# Building a minibinder around a phenylalanine on Selenoprotein O

On one strand of Selenoprotein O from Arachnia propionica sits a phenylalanine, its greasy ring flanked by aspartates. Our 94-residue minibinder starts with a cluster of side chains gathered around that ring. All structures and binding effects here are computed estimates, and none has been tested in an experiment.

Target sequence: MSTAMHFPDDIRRILSGAGWSPNRRVDASAWEAVAAAEEWEVVKPARSFLSRFAGLTITWPAPDGSDREVLLGIGRELEDPSRYEEVVGARLTPVGLGFNRHHTFFIGADGAMYGAFDGDLVRWGTDTVAGLTVVLRNGRPVPLAGF

Starting binder: SRIEEIARKAVESADDEEEYRRYLEELRREVRKVEDPERRRLSMAVLKKARRYIRLYRDYRDPNFIGLEGDKEKLPAKLEDAKEDFEEILEALQ

This is the structural model for those sequences.
Amino acid sequence: MSTAMHFPDDIRRILSGAGWSPNRRVDASAWEAVAAAEEWEVVKPARSFLSRFAGLTITWPAPDGSDREVLLGIGRELEDPSRYEEVVGARLTPVGLGFNRHHTFFIGADGAMYGAFDGDLVRWGTDTVAGLTVVLRNGRPVPLAGF
Amino acid sequence: SRIEEIARKAVESADDEEEYRRYLEELRREVRKVEDPERRRLSMAVLKKARRYIRLYRDYRDPNFIGLEGDKEKLPAKLEDAKEDFEEILEALQ
């Protein structure tokens, strides 16, 4: 059951504050049921991500001192992935919301983390560790479409 | 049609979270009943475009909207586009 998710110390502290630990495992069946109802495919990297992170609200300070948050899990309010799959070239699973719940995060079958707001698509990282690190460090994603 | 009627009620209820969610759930149930593949495809598109409109409407109305740089300025145009797309798909369903 050991996983090799190695977060930088600053990121690990933020995640621990939200209740995450390297050994965290959750039953994702309720979130996967929402995906099934929405006809969203749950790709293998997303299932792995959900089993570790679903149900967490992660908060961290923005550069201006205000609080930022991401809510991780699958809900009906997440943006539909279909329009972005053609650009990315991979199936996508919506897995969370951020930036005051206006930005949907996706995990692709390629293992990468993406995000979107109504046509404006970005890549946050080439895997979930890289993606969360950029997000939680207030970094810039790579724009892919819609800009 | 029943699908059009429910979809319009969902959109008209965008300010009431319990109400629009109830109409979207009802709409999803009606879409599942559609047996013809082309009508099912169009009916699913109605559901998706209603949800898109509602999401953008609520974003537009949110005084605390915080997106990525530039997102807030795009909201009026995106909302108008979503309204047009919704009306177009309803017309296509007819």

The ring is the target's Phe117, and its acidic neighbours are Asp118 and Asp120. The binder meets them with helices 3 and 4, while the loop between those helices lies across the target's His102, Phe99 and Trp124. Each round applies substitutions to the baseline, the best design so far. Substitutions always refer to the binder.

## Round 1: L56V and L68P

If L56V and L68P are applied, predicted binding drops sharply. In helix 3, Leu56 touches the target's Phe117 and Asp118, but the shorter valine reaches only Asp118. In the loop, proline keeps leucine's contacts with target Phe99, His103 and Trp124. Lost packing or a stiffer loop could contribute, though the contacts hardly explain so large a fall.

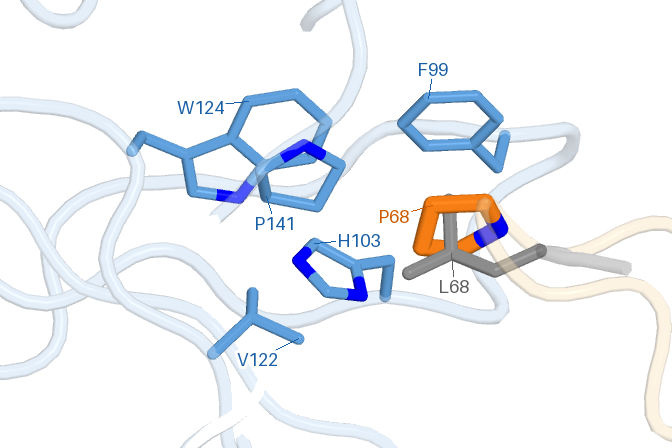
L68P near target Phe99, His103 and Trp124, with the old side chain in gray, the new one in orange and target residues in blue. These views use one predicted model apiece and draw its polar contacts as dashes; the discussion ignores those that don't recur across predictions.

## Round 2: F65V and L68Y

For F65V with L68Y, the computed verdict is detrimental. The loop's Phe65 rests against the target's His102 and Phe117, whereas valine only grazes Asn100 and His102. Tyr68 keeps target Trp124 and finds Pro141, but leaves Phe99 and His103. Both changes give up aromatic partners, so either could be responsible.

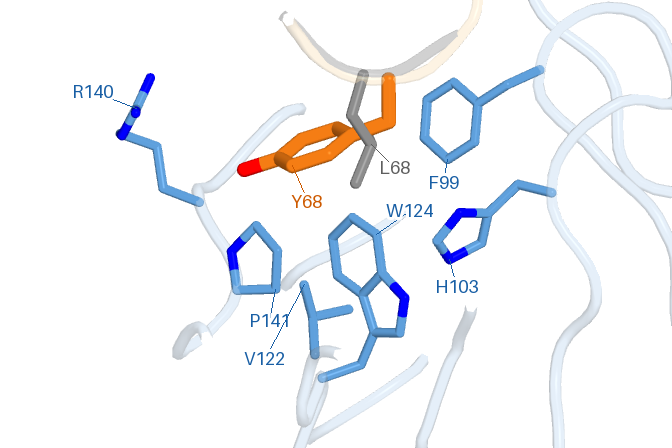
L68Y with target Phe99, His103, Trp124 and Pro141.

## Round 3: R21L and L68P

The R21L/L68P variant's predicted affinity decreases. Arg21 in helix 2 only brushes the target's Glu77, and leucine finds no lasting partner here. Pro68 again preserves the old contacts, leaving the decline without a clear explanation.

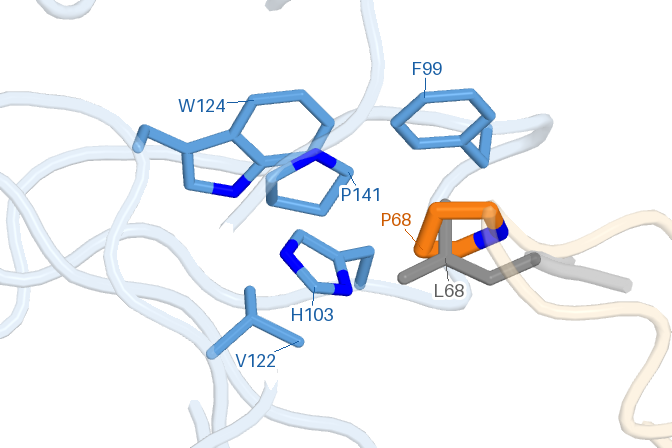
L68P beside target Phe99, His103 and Trp124.

## Round 4: R55W and D59Q

With R55W and D59Q, binding is expected to go down. Arg55 in helix 3 hydrogen-bonds to the backbone of target Glu77 and His102. Tryptophan trades those bonds for packing against Glu79, Phe117 and Asp118. A turn along the helix, Gln59 retains aspartate's bond to target His102 and adds contact with Phe117. The extra packing may not repay the lost backbone bonds.

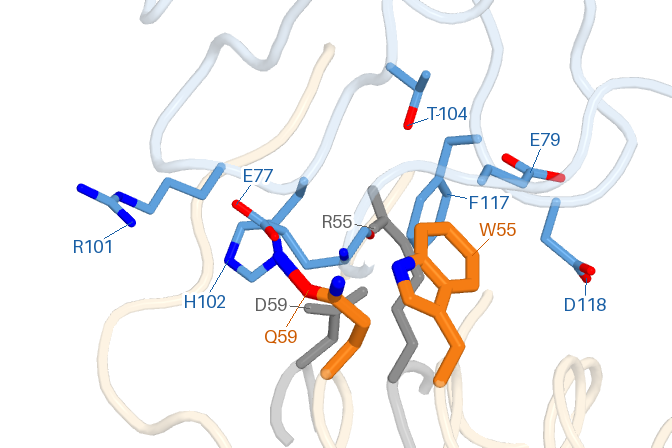
R55W and D59Q among target Glu77, Glu79, His102, Phe117 and Asp118.

## Round 5: R55K and D59T

The modelled verdict on R55K with D59T is inconsequential, and the baseline stays. Lys55 keeps the positive charge and the bond to the target's His102 backbone, though not the bond to Glu77. Thr59 gives up its hydrogen bond to target His102 and packs against both that ring and Phe117. Position 59 may not need the bond.

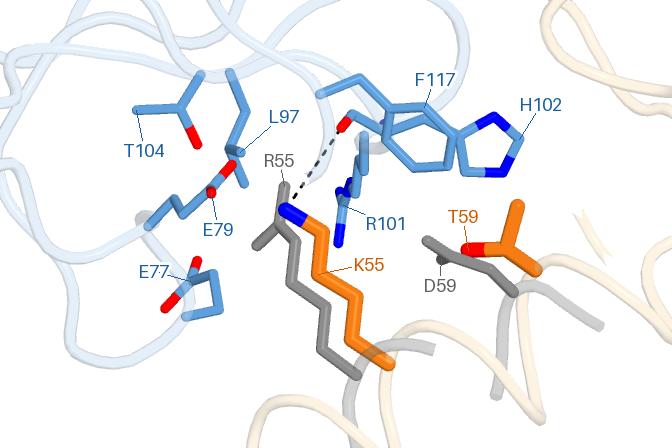
R55K and D59T with target Glu77, His102 and Phe117.

## Round 6: R51D and D62F

Predicted affinity falls for R51D with D62F. Arg51 in helix 3 forms a salt bridge with the target's Glu38, and the loop's Asp62 hydrogen-bonds to target His102. Neither replacement holds a steady contact. Asp51 also brings negative charge toward an acidic patch, a plausible further cost.

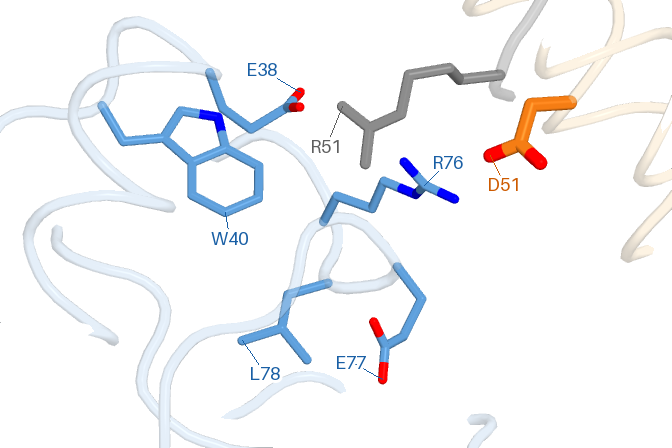
R51D near target Glu38, Arg76 and Glu77.

## Round 7: R32I and R52N

Applying R32I and R52N lowers predicted binding steeply. Helix 2 loses only the faint touch of Arg32 on the target's Ala37. In helix 3, Asn52 avoids arginine's like-charge encounter with target Arg83, but reduces a salt bridge with Asp118 to a hydrogen bond. Removing positive charge from this acidic site is a likely cause, and the binder's Phe65 also slips off target Phe117.

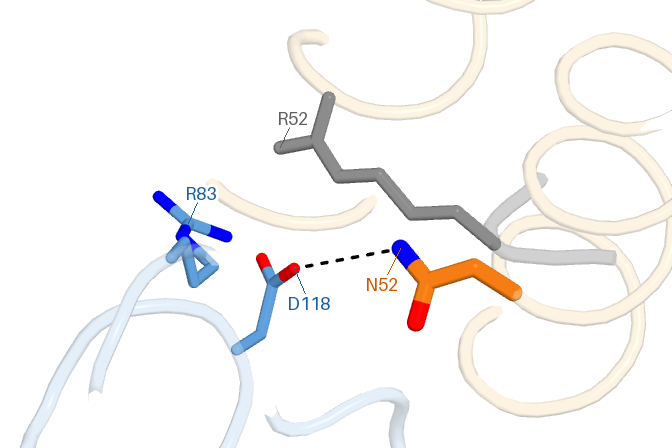
R52N with target Arg83 and Asp118.

## Round 8: R21L and D59A

R21L with D59A earns a beneficial computed verdict and becomes the baseline. This time Leu21 settles against the target's Arg76 and Glu77. Ala59 gives up the hydrogen bond to target His102 and nestles against His102 and Phe117, where a small, uncharged group plausibly fits more comfortably than a carboxylate. The binder's Glu17 also gains a salt bridge to target Arg101. Neither substitution can claim the gain alone.

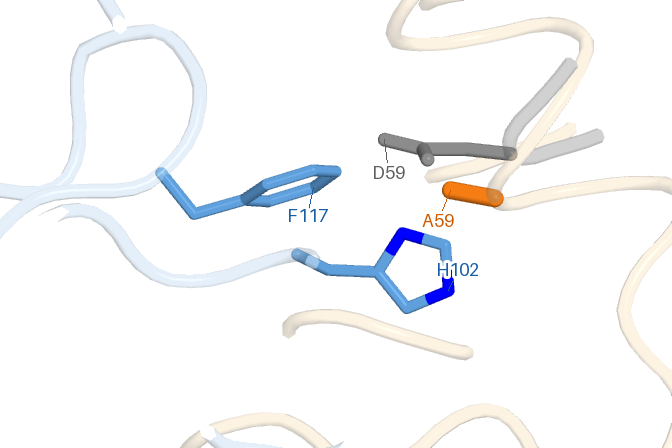
D59A beside target His102 and Phe117.

## Round 9: A59L, I66W and L68M

The A59L/I66W/L68M variant's predicted affinity decreases greatly. Leu59 has the same partners as alanine. In the loop, Trp66 adds the target's Arg68 to isoleucine's Phe99 and Asn100, and Met68 gains target Phe99 and His103 while losing Val122. Meanwhile, helix 2 loses contacts with target Arg76 and Arg101. Added bulk may be shifting the binder out of place.

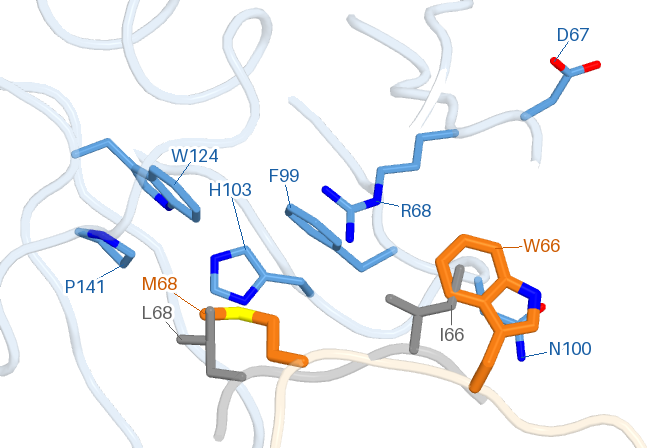
L68M and I66W with target Arg68, Phe99, Asn100 and Trp124.

## Round 10: I66E, L68P and I89V

If I66E, L68P and I89V are introduced, predicted binding stays flat, so none is kept. Glu66 swaps packing on the target's Phe99 and Asn100 for a salt bridge with its Arg68, perhaps an even trade. Pro68 covers target Phe99, His103, Trp124 and Pro141. Position 89, in helix 4, has no steady contact either way.

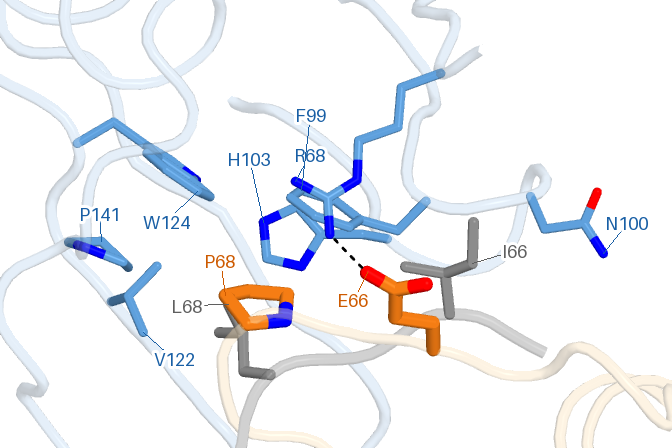
L68P and I66E near target Arg68, Phe99, Asn100 and Trp124.

## Round 11: S13N and L68P

The computed verdict on S13N with L68P is neutral, leaving the baseline in place. Position 13 in helix 1 stays off the interface, so this is a fairly clean look at proline. It loses the target's Val122, gains Phe99 and His103, and keeps Trp124 and Pro141. On this baseline, either nonpolar side chain seems adequate.

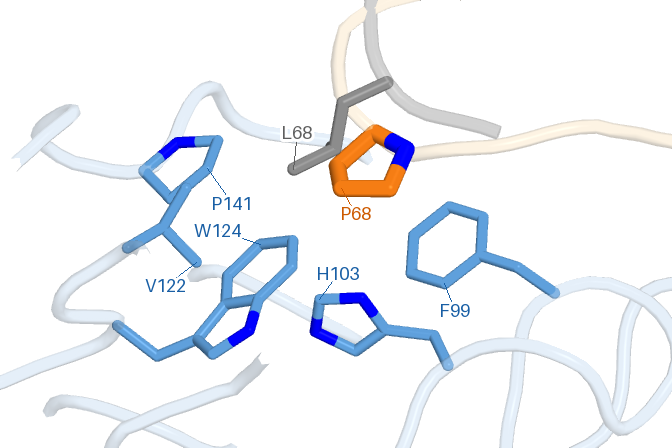
L68P with target Phe99, His103, Val122, Trp124 and Pro141.

## Round 12: L56F, L68K and E69N

Expected affinity plunges with L56F, L68K and E69N. Phe56 keeps leucine's partners and adds the target's Phe147. Lys68, however, puts a charge against the aromatic patch and close to the target's positive Arg68. Next along the loop, Asn69 exchanges a salt bridge with target Arg140 for hydrogen bonds to Asp120 and Ala145. The charge changes look costly, but crowding at position 56 is also possible.

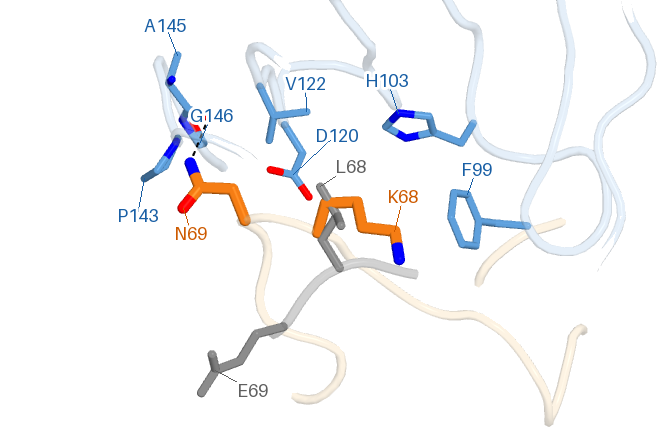
L68K and E69N among target Phe99, His103, Asp120 and Ala145.

## Round 13: E35K and D71V

With E35K and D71V, predicted binding goes up, and both enter the baseline. Asp71 in helix 4 lies against the target's Phe117, close to the like charge of Asp120. Valine keeps the packing and removes the repulsion, which is the likeliest source of the gain. Loop position 35 makes no steady contact, although its charge reversal could help from a distance.

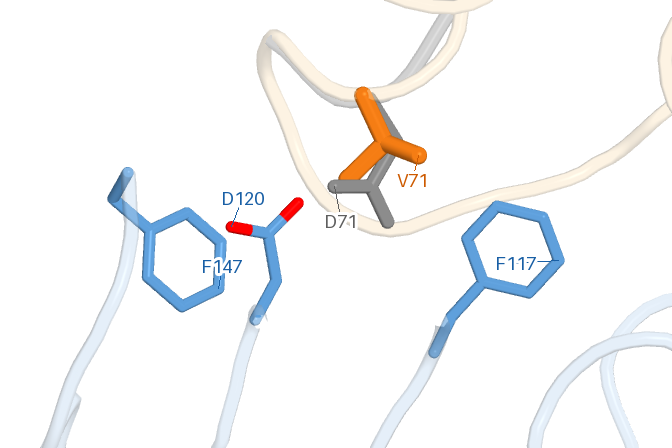
D71V beside target Phe117, Asp120 and Phe147.

## Round 14: L56V and L93V

L56V with L93V is computed to be inconsequential and is not carried forward. Val56 again loses the target's Phe117, but now the binder's Lys78 gains packing on that ring and Asp118, possibly compensating. Position 93 in helix 4 stays off the interface. The effect of shortening Leu56 seems to depend on its company.

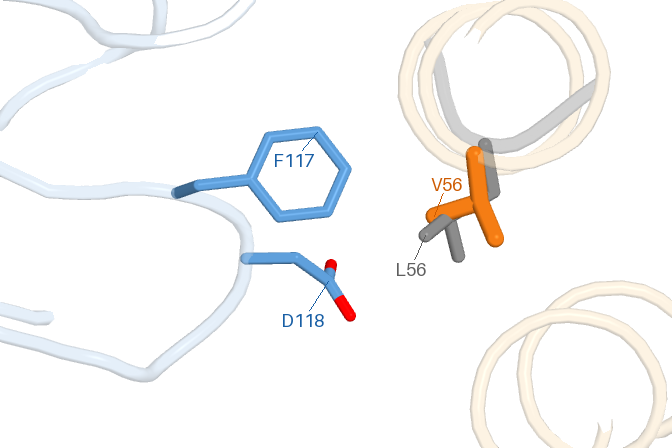
L56V with target Phe117 and Asp118.

## Round 15: R55H and D62N

The R55H/D62N variant's predicted affinity falls a long way. In this baseline, Arg55 bonds to the backbone of target Leu78 and lies against Glu79 and Phe117. The shorter histidine loses the bond and scarcely reaches either side chain. Asn62 still hydrogen-bonds to target Asn100 and His102, but its packing moves from His102 to Asn100. Losing arginine's reach and charge is a plausible cause, though the loop shifts too.

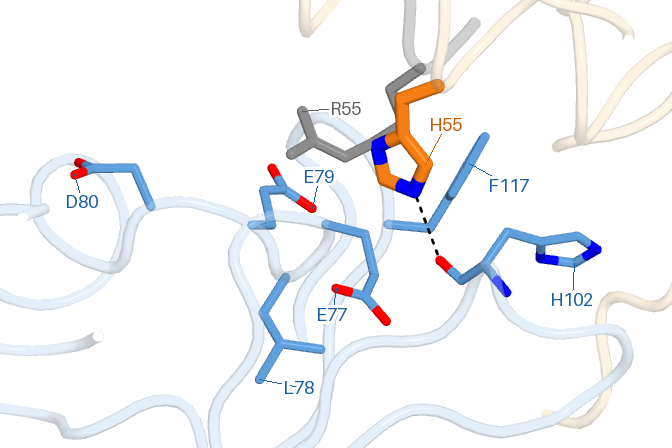
R55H near target Leu78, Glu79 and Phe117.

## Round 16: R55K, L68D and E69F

If R55K, L68D and E69F are made together, modelled binding goes down. Lys55 still touches the target's Phe117 and moves its backbone bond from Leu78 to His102. Asp68 abandons leucine's broad nonpolar patch on the target, and Phe69, replacing a loosely engaged glutamate, steps onto His103, Trp124 and Pro141. Since Lys55 was tolerated in round 5, the charge at position 68 is the stronger suspect.

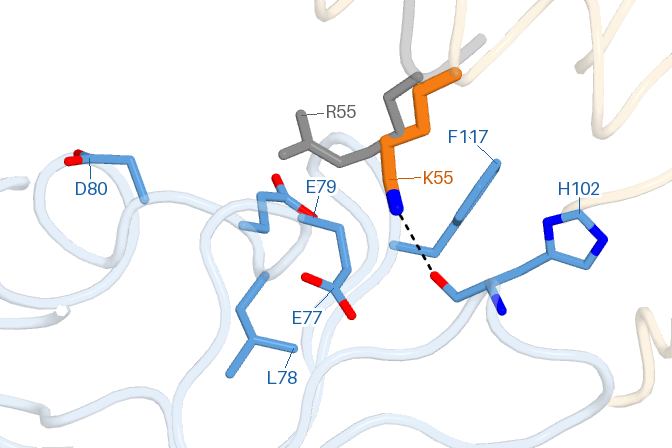
R55K with target Leu78, Glu79, His102 and Phe117.

## Round 17: V71H and K78N

The computed verdict on V71H with K78N is detrimental. His71 keeps contact with the target's Phe117 and adds a hydrogen bond to Asp120. Farther along helix 4, Lys78 forms salt bridges with target Asp118 and Asp120, while asparagine merely skims Asp118. The new bond probably cannot replace that charge pairing.

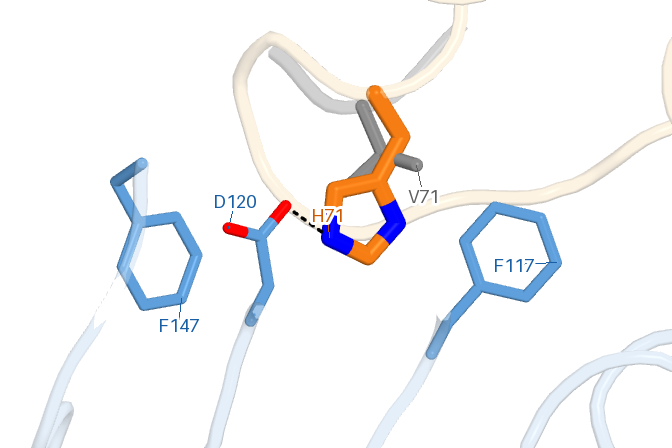
V71H beside target Phe117, Asp120 and Phe147.

## Round 18: E25Q, R51S and L56V

Predicted affinity increases with E25Q, R51S and L56V, and all are kept. In helix 2, Gln25 turns a salt bridge with the target's Arg76 into a hydrogen bond. Ser51 drops arginine's links to target Glu38 and Arg76, and Val56 lets go of Phe117. These losses do not explain the gain. Contacts made elsewhere might: binder Leu21 bonds through its backbone to target Arg76, Lys48 pairs with target Asp80, and Leu68 reaches target His103.

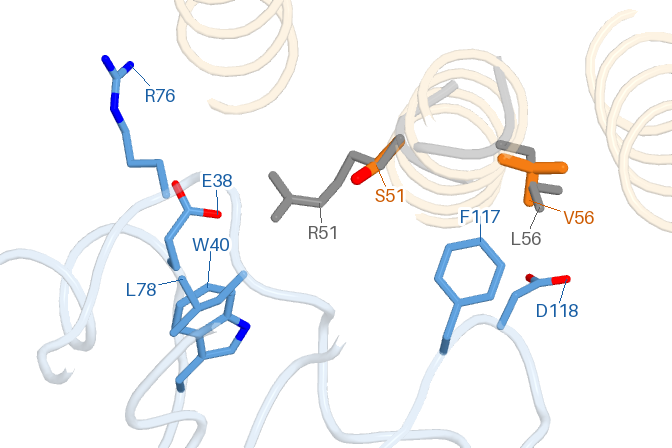
L56V and R51S with target Glu38, Arg76, Phe117 and Asp118.

## What this target wants from a binder

The best design carries R21L, E25Q, E35K, R51S, L56V, D59A and D71V. It is predicted to bind far better than the starting design, with a confidently modelled interface.

Final binder: SRIEEIARKAVESADDEEEYLRYLQELRREVRKVKDPERRRLSMAVLKKASRYIRVYRAYRDPNFIGLEGVKEKLPAKLEDAKEDFEEILEALQ

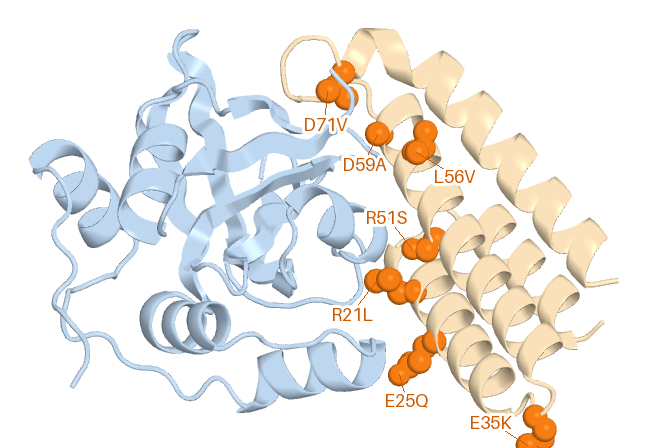
The final complex, with the target in pale blue, the binder in pale orange and side chains that differ from the start as orange spheres.

Because the substitutions came in groups, lessons about single positions are inferences. The predictions favor compact, nonpolar side chains around the target's Phe117, with the binder's Ala59 and Val71 joining Leu75. Around that centre they favor long, positive side chains: binder Arg52, Lys74 and Lys78 for target Asp118 and Asp120, and binder Arg55, or possibly lysine, to reach the target's backbone.

In the binder's loop, they favor Asp62 and Phe65 against target His102, and leucine at 68 on the Phe99 and Trp124 patch, with proline tolerated in some settings. Helix 2 supports the edge, where Leu21 and Gln25 meet target Arg76, and Arg28 and Arg32 pair with target Glu38 and Glu39. Binder positions 51 and 56 can be small in the right company.

The predictions argue against a charge at binder position 68, an acid at 51 or 71, a ring at 55, added bulk at 59 and 66 together, and stripping away the positive charges that face the target's aspartates.